# Reading nanobody replacements against a DUF488 protein

A loop tryptophan is the most distinctive residue at the site studied here, on a bacterial DUF488 domain-containing protein. The binder is a nanobody of 120 residues, numbered sequentially rather than by an antibody scheme. All structures and outcomes below are computed, and none is measured.

Target sequence: MSREARIRVARIYDDVEPDDGQRVLVDRIWPRGIRKDDPRVGIWCKGVAPSTELRQWYHHQPERFDEFAARYEAELSGSAALAELHTLAQGGVVTLVTATREVAGSHVAVLANLLKAR

Starting nanobody: QVQLVESGGGVVQPGRSLRLSCAASGFISSIYQMGWYRQAPGKQRELVASILIKNGSTNYADSVKGRFTISRDNSKNTMYLQMNSLKPEDTAVYYCATHANLDDNLRVYWGQGTQVTVSS

Structure prediction before any mutation:
């Protein structure tokens, strides 16, 4: 079996699952209602989150998702934060955590695909 | 912010054992995971073993399971890799790595590497 990263995705407000491995919050802005020491966060890696400009341009408009994904991947090109997250994922299961309601149409879906592709 | 010093590499015959050590210093309270990686000539760096600081959970590459054991001495912030039943394909530079959460970001710190050579 390949040693490719096993990537899971969750909303910060959902229960922690036993198989989550290392949870990583990947939002730029700290989630509302979450204490700093909340075990659901794990570690915070805001450096992989989309720029404020890109997030505001996207504004949860699903018809823009393909362009959002392409622009987000361009922002991540050469990113030290992404490289460090990729290294973490080599060490075991990683769960990417977000406050975003629509996970499938969010930056987390893009990140998960990037991490799985190696 | 974090310094890593590796030791214990060398040249050994197949079937023998080596123990690698990695001492961490500096701002070590932010470290949440430690691990060993290796890189053979012409190949990509690969994970060998990792250990979570919080609960001691370990993970191993399939190629080393049952032969290698990662452990940690909490009192010294030192990580070890016990390598038993060494094979020629284990020949590589072995790197200690630590994962830290600093400034609300991930940071990975690397040691300089220690050579392990397994040959007749």
């Amino acid at each position: 079996m390949s040693r490719e990263a096993r990537i899971r995705v969750a909303r910060i407000y959902d229960d922690v699952e036993p198989d989550d491995g290392q949870r990583v919050l990947v939002d730029r802005i700290w989630p509302r209602g979450i204490r700093k020491d909340d075990p659901r966060v794990g570690i915070w890696c805001k450096g992989v989150a989309p720029s404020t400009e890109l997030r505001q341009w996207y504004h949860h408009q699903p018809e823009r998702f393909d362009e959002f994904a392409a622009r987000y991947e361009a922002e991540l090109s050469g990113s030290a934060a992404l490289a460090e997250l990729h290294t973490l994922a080599q060490g075991g299961v990683v769960t990417l955590v977000t406050a975003t309601r629509e996970v499938a149409g969010s930056h987390v879906a893009v990140l998960a695909n990037l991490l799985k592709a190696r | 912010q974090v310094q890593l010093v590796e030791s214990g590499g060398g040249v050994v015959q197949p079937g023998r054992s080596l123990r690698l050590s990695c001492a961490a210093s500096g701002f070590i309270s932010s470290i949440y995971q430690m691990g060993w990686y290796r890189q053979a000539p012409g190949k990509q760096r690969e994970l060998v073993a990792s250990i979570l600081i919080k609960n001691g959970s370990t993970n191993y590459a399939d190629s080393v399971k049952g032969r290698f054991t990662i452990s940690r001495d909490n009192s010294k912030n030192t990580m070890y890799l016990q390598m038993n039943s060494l094979k020629p394909e284990d020949t590589a530079v072995y790197y200690c790595a630590t994962h830290a959460n600093l400034d609300d970001n991930l940071r990975v710190y690397w040691g300089q590497g220690t050579q392990v050579t397994v040959s007749s």

Each step makes replacements in the parent sequence, meaning the best nanobody so far. The starting nanobody has no reliably predicted position on the target.

## Step 1: S50R+N101S+L106V

Is a gain, a loss or no change in binding expected from S50R+N101S+L106V?

Prediction: A loss. One replacement lies in CDR2 and two in CDR3. Neither parent nor variant can be placed reliably, so contacts offer no explanation, and no single replacement can be blamed. All three are dropped.

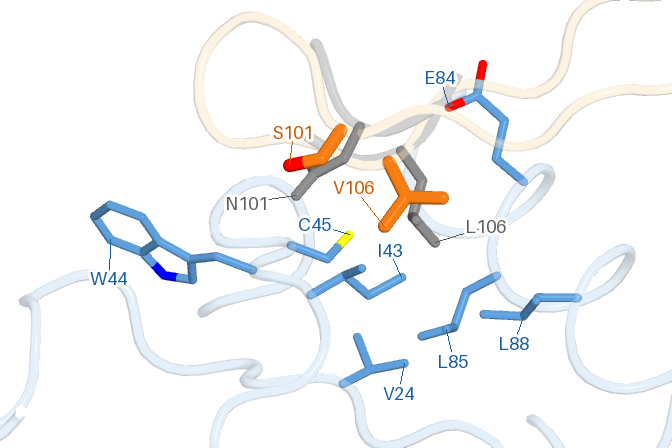
L106V and N101S, with old side chains in gray, new ones in orange and target residues, including I43, W44 and L88, in blue. The close-ups each come from a single predicted structure, whose polar contacts are dashed; a bond that most other predictions lack is treated as absent in the text.

## Step 2: N101Y

Does N101Y retain, exceed or fall short of the parent's predicted binding?

Prediction: It falls short. A small CDR3 amide becomes a large aromatic group, but the modelled complex is too uncertain to show why that hurts. N101 stays.

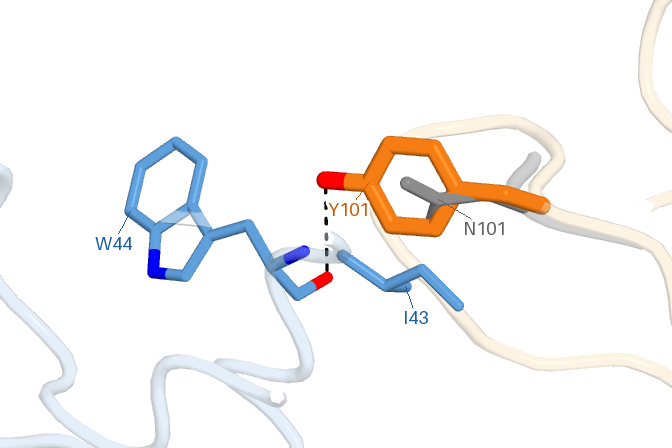
N101Y with target residues I43 and W44.

## Step 3: S50I

Briefly, what does S50I do to modelled binding?

Prediction: It impairs it. This CDR2 position trades a small hydroxyl-bearing side chain for a branched hydrocarbon, with no dependable contacts to compare. S50 stays.

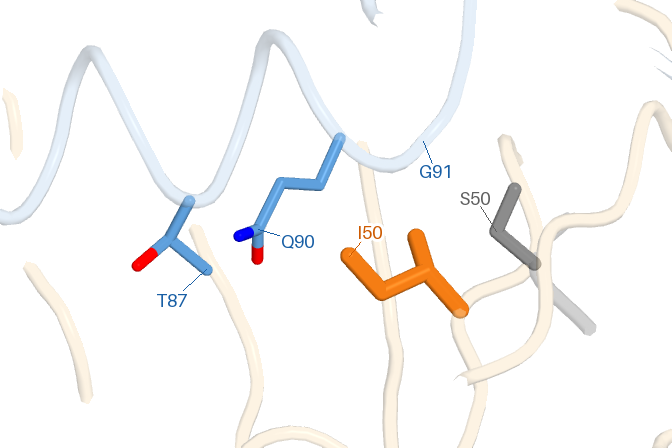
S50I with target residues T87, Q90 and G91.

## Step 4: D104L

Does D104L weaken the computed interaction with the target?

Prediction: Yes, it weakens it. Leucine removes a negative charge from CDR3 while keeping a similar shape. The charge may matter, though no trustworthy structure supports that inference here. D104 stays.

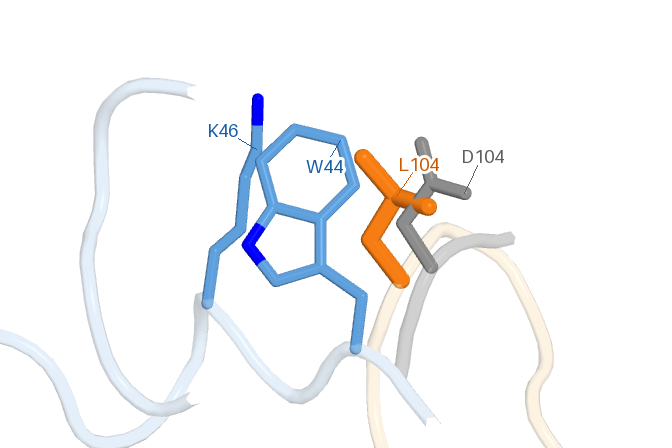
D104L beside the target's W44 and K46.

## Step 5: V108R

Is V108R expected to bind more strongly or more weakly than the parent sequence?

Prediction: More weakly. A compact nonpolar CDR3 residue becomes long and positively charged, and the binder's placement remains unresolved. V108 stays.

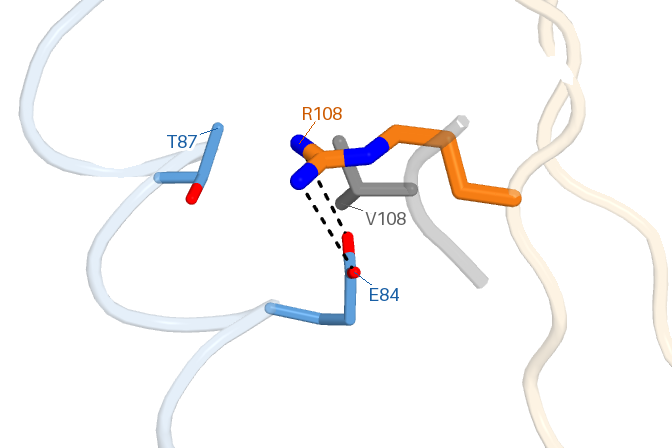
V108R beside the target's E84 and T87.

## Step 6: N105W

Gain, loss or no change in predicted binding from N105W?

Prediction: Loss. Tryptophan offers CDR3 much more surface to bury, yet no well-defined complex emerges. The parent keeps N105.

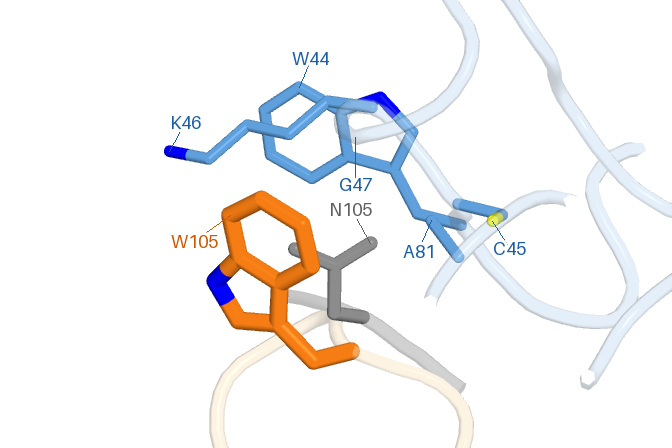
N105W with target residues W44, C45, K46 and G47.

## Step 7: N59A+N101M+D104F

Does N59A+N101M+D104F match, exceed or fall short of the parent's modelled binding?

Prediction: It falls short. Three polar side chains, one in CDR2 and two in CDR3, become nonpolar together. Their effects cannot be separated or traced to contacts, and none is carried forward.

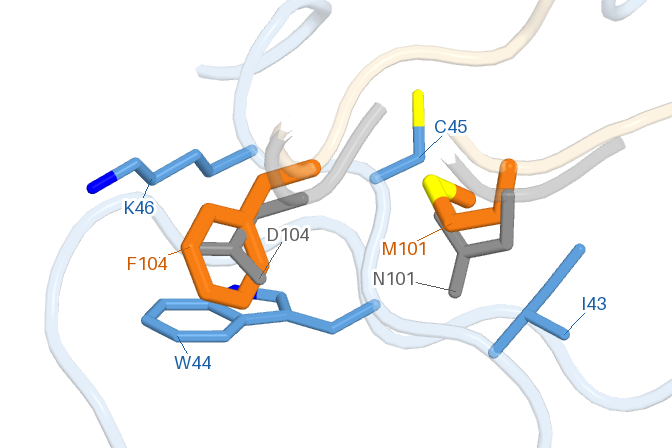
D104F and N101M with the target stretch from I43 to K46.

## Step 8: L106G

In short, how does L106G affect computed binding?

Prediction: It impairs it. Glycine removes a hydrophobic side chain and can loosen the CDR3 backbone. Either could be costly, but the geometry is too uncertain to decide. L106 stays.

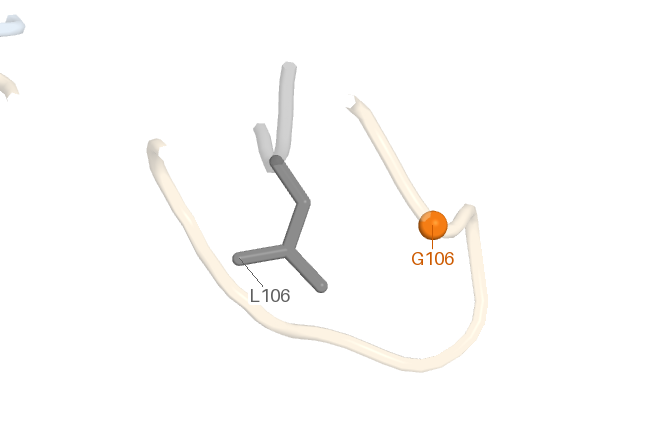
L106G, with the old binder laid onto the new pose and no target residue near enough to draw.

## Step 9: N59Y

Does N59Y weaken the predicted interaction?

Prediction: Yes, it does. Tyrosine keeps hydrogen-bonding ability at this CDR2 position while adding bulk. Without a credible placement, the cause of the loss remains open. N59 stays.

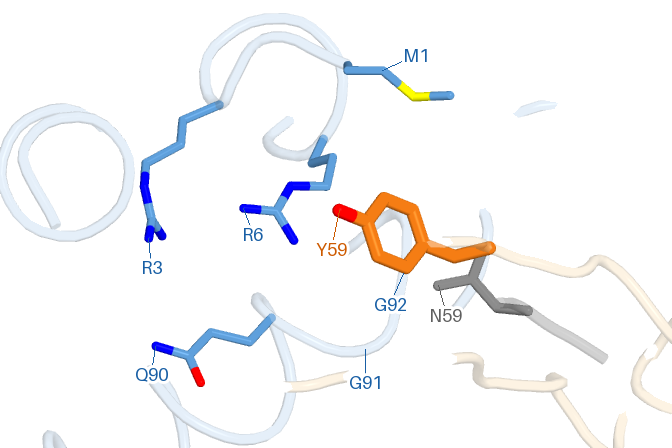
N59Y with target residues including M1, Q90, G91 and G92.

## Step 10: L52R

Is L52R modelled as a stronger or weaker binder than the parent sequence?

Prediction: Stronger. The nanobody, poorly placed with leucine, now takes a well-defined position. From CDR2, R52 rests against target Q22 and G92 and hydrogen-bonds to the backbone of target L88, G92 and V93.

Here a target helix ends and turns into a loop, an arrangement that often leaves backbone carbonyls available. Arginine can donate hydrogen bonds to several at once, which leucine cannot, so it plausibly anchors the binder. L52R enters the parent sequence.

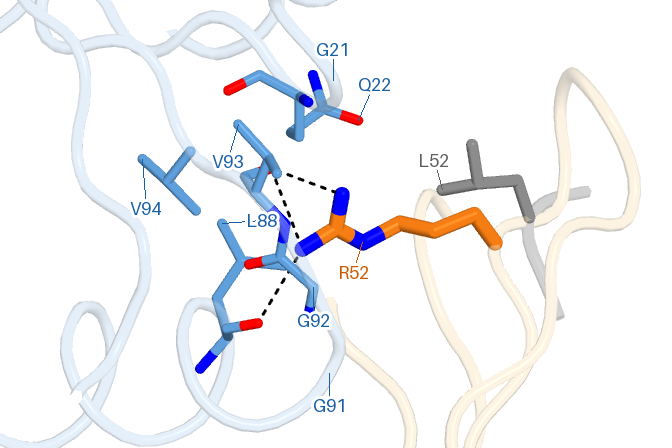
L52R among target residues including Q22, L88, G92 and V93.

## Step 11: S50K

Does S50K bring a gain, a loss or no change in expected binding?

Prediction: A large loss. In the parent, S50 hydrogen-bonds to the backbone of target G91. With lysine, the complex is no longer reliably defined. Isoleucine also loses here, which suggests little room for a larger side chain, charged or not. S50 stays.

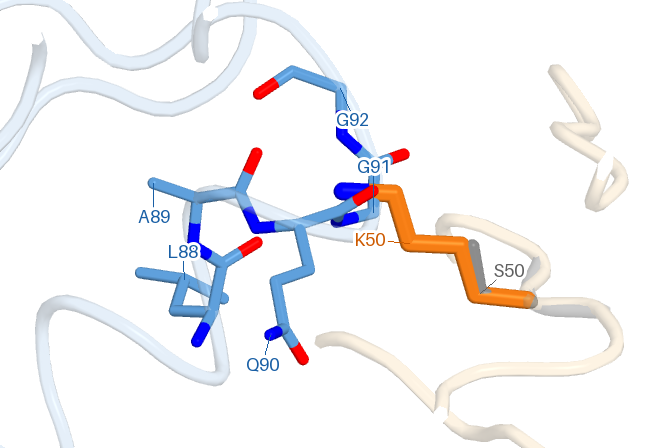
S50K, with the variant laid onto the earlier design's pose, beside target residues L88 to G92.

## Step 12: S50L+L106H+R107H

Does S50L+L106H+R107H retain, surpass or fall short of the parent's computed binding?

Prediction: It falls far short. Besides the S50 hydrogen bond, the parent has L106 nestled against target I43, C45, E84, L85 and L88, and a salt bridge from R107 to target E84. The variant cannot be positioned with any certainty.

Crowding at position 50, a polar ring on a largely hydrophobic patch, or loss of the charge pair could each contribute. The parent sequence is unchanged.

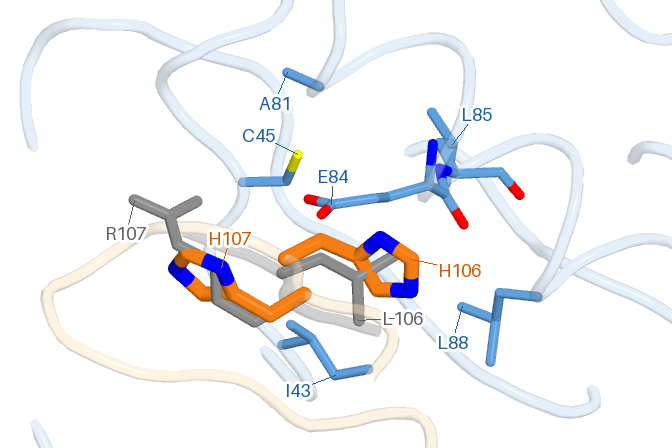
L106H and R107H, with the variant laid onto the earlier design's pose, near target I43, C45, E84 and L88.

## Step 13: H99I

Briefly, what does H99I mean for predicted binding?

Prediction: It improves it greatly. In CDR3, H99 lies against target T87 and L88 and hydrogen-bonds to the L88 backbone. Isoleucine touches the same residues without that bond. Hydrogen bonds from binder S50 and N101 to the backbone of target G91 and W44, respectively, also disappear.

A likely reading is that a branched hydrocarbon suits the threonine methyl and leucine side chain on this helix well enough to outweigh the lost bonds. H99I is carried forward.

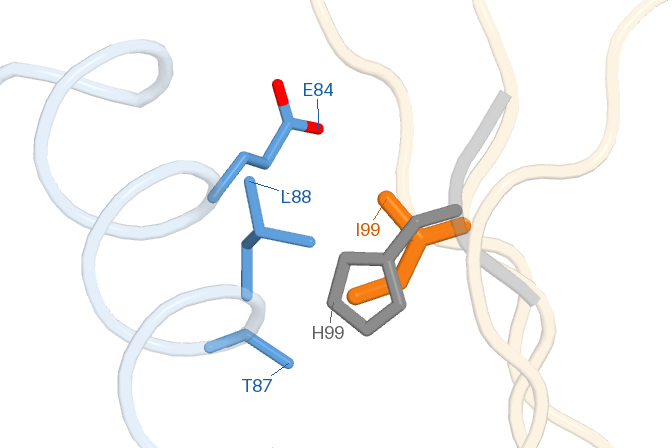
H99I with target residues E84, T87 and L88.

## Step 14: I28T+Y32V+I99H

Does I28T+Y32V+I99H weaken the modelled interaction?

Prediction: Yes, it weakens it. In CDR1, position 28 makes no lasting target contact in either form, and position 32 touches target I43 in both. The restored H99 hydrogen-bonds to target T87 and the backbone of E84 and L88. Binder S50 regains its bond to target G91, while V108 loses contact with target T87.

Step 13 makes I99H the leading suspect, although this step does not isolate it. Extra hydrogen bonds need not help, since buried polar groups must first give up water. None of these replacements is kept.

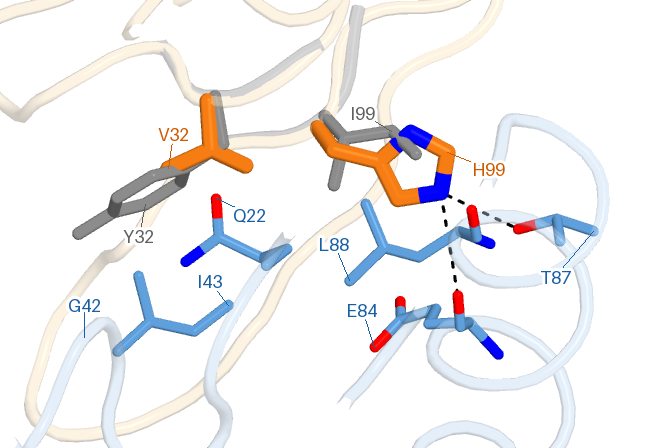
I99H and Y32V with target residues including I43, E84, T87 and L88.

## Step 15: Y32V+L106V+V108L

Is Y32V+L106V+V108L predicted to be a stronger or weaker binder than the parent sequence?

Prediction: Stronger. V32 keeps the contact with target I43. V106 still meets target I43, C45 and E84 but no longer reaches L85 or L88. L108 preserves the packing against target E84 and T87, and its backbone adds a hydrogen bond to E84. Elsewhere, framework Y37 gains a hydrogen bond to target Q90, and binder R107 loses its salt bridge.

This comparison cannot assign credit to any one replacement. All three join the parent sequence.

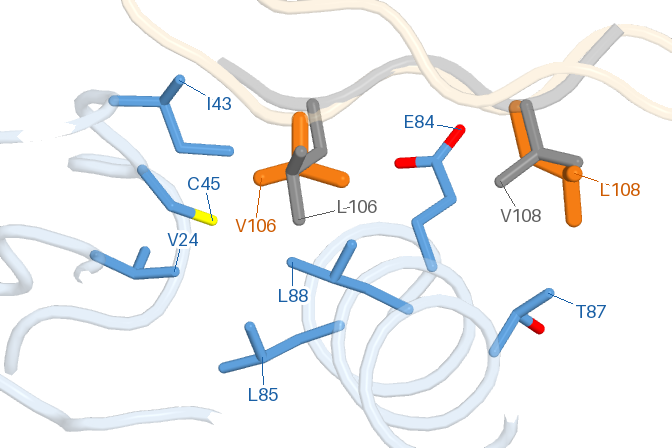
L106V and V108L with target residues including I43, C45, E84 and T87.

## Step 16: V32Y

Gain, loss or no change in computed binding from V32Y?

Prediction: A large loss. Both side chains touch target I43, so the contact differences lie elsewhere. Binder Q33 loses its hydrogen bond to the target L88 backbone, N101 parts from target I43, and D104 parts from target W44. R52 adds a contact with target G91.

The bulky ring probably keeps neighbouring residues from seating. This reversal isolates position 32 and shows that valine is favored in this background, despite its presence in the losing combination of step 14. V32 stays.

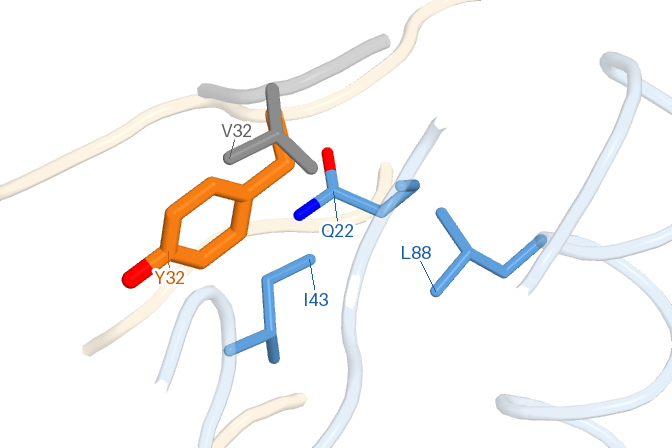
V32Y with target residues Q22, I43 and L88.

## What the target wants

The best design overall is that of step 15, which carries Y32V+L52R+H99I+L106V+V108L. It ranks far above the start and has a confidently predicted interface.

Final nanobody: QVQLVESGGGVVQPGRSLRLSCAASGFISSIVQMGWYRQAPGKQRELVASIRIKNGSTNYADSVKGRFTISRDNSKNTMYLQMNSLKPEDTAVYYCATIANLDDNVRLYWGQGTQVTVSS

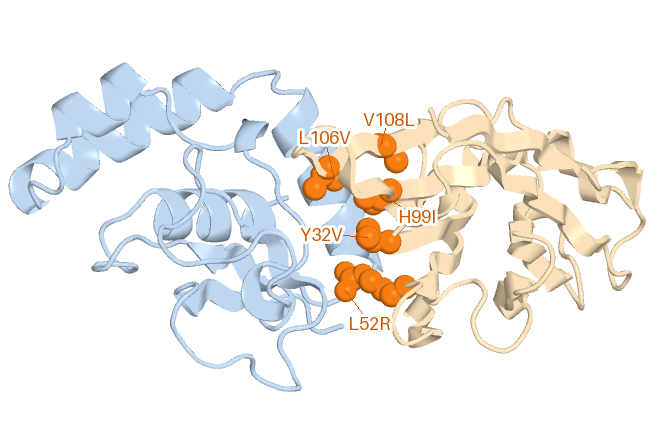
The whole final complex, with the target in pale blue, the binder in pale orange and side chains that differ from the start as orange spheres.

The predictions favor arginine at binder position 52, bonding to the target backbone at the helix end, isoleucine at 99 against target T87 and L88, and a compact valine at 32 against target I43. Single replacements support each choice. Aliphatic residues at 106 and 108 also fit, although V106 and L108 are tested only in combinations.

Polar residues complete the modelled interface. Binder D104 lies against target W44 and forms a salt bridge and a backbone hydrogen bond with K46, while N105 bonds to the backbone of target W44, K46 and G47. Binder Q33 bonds to the target L88 backbone, and Y37, L47 and N59 gather around target Q90. These roles may help explain the losses at binder positions 59, 104 and 105, but those tests use a parent of uncertain placement.

The predictions disfavor larger residues at binder position 50, histidine at 99 and tyrosine at 32. More tentatively, they argue against glycine at 106, arginine at 108, and bulky aromatic or hydrophobic replacements for the small polar residues at 59, 101, 104 and 105.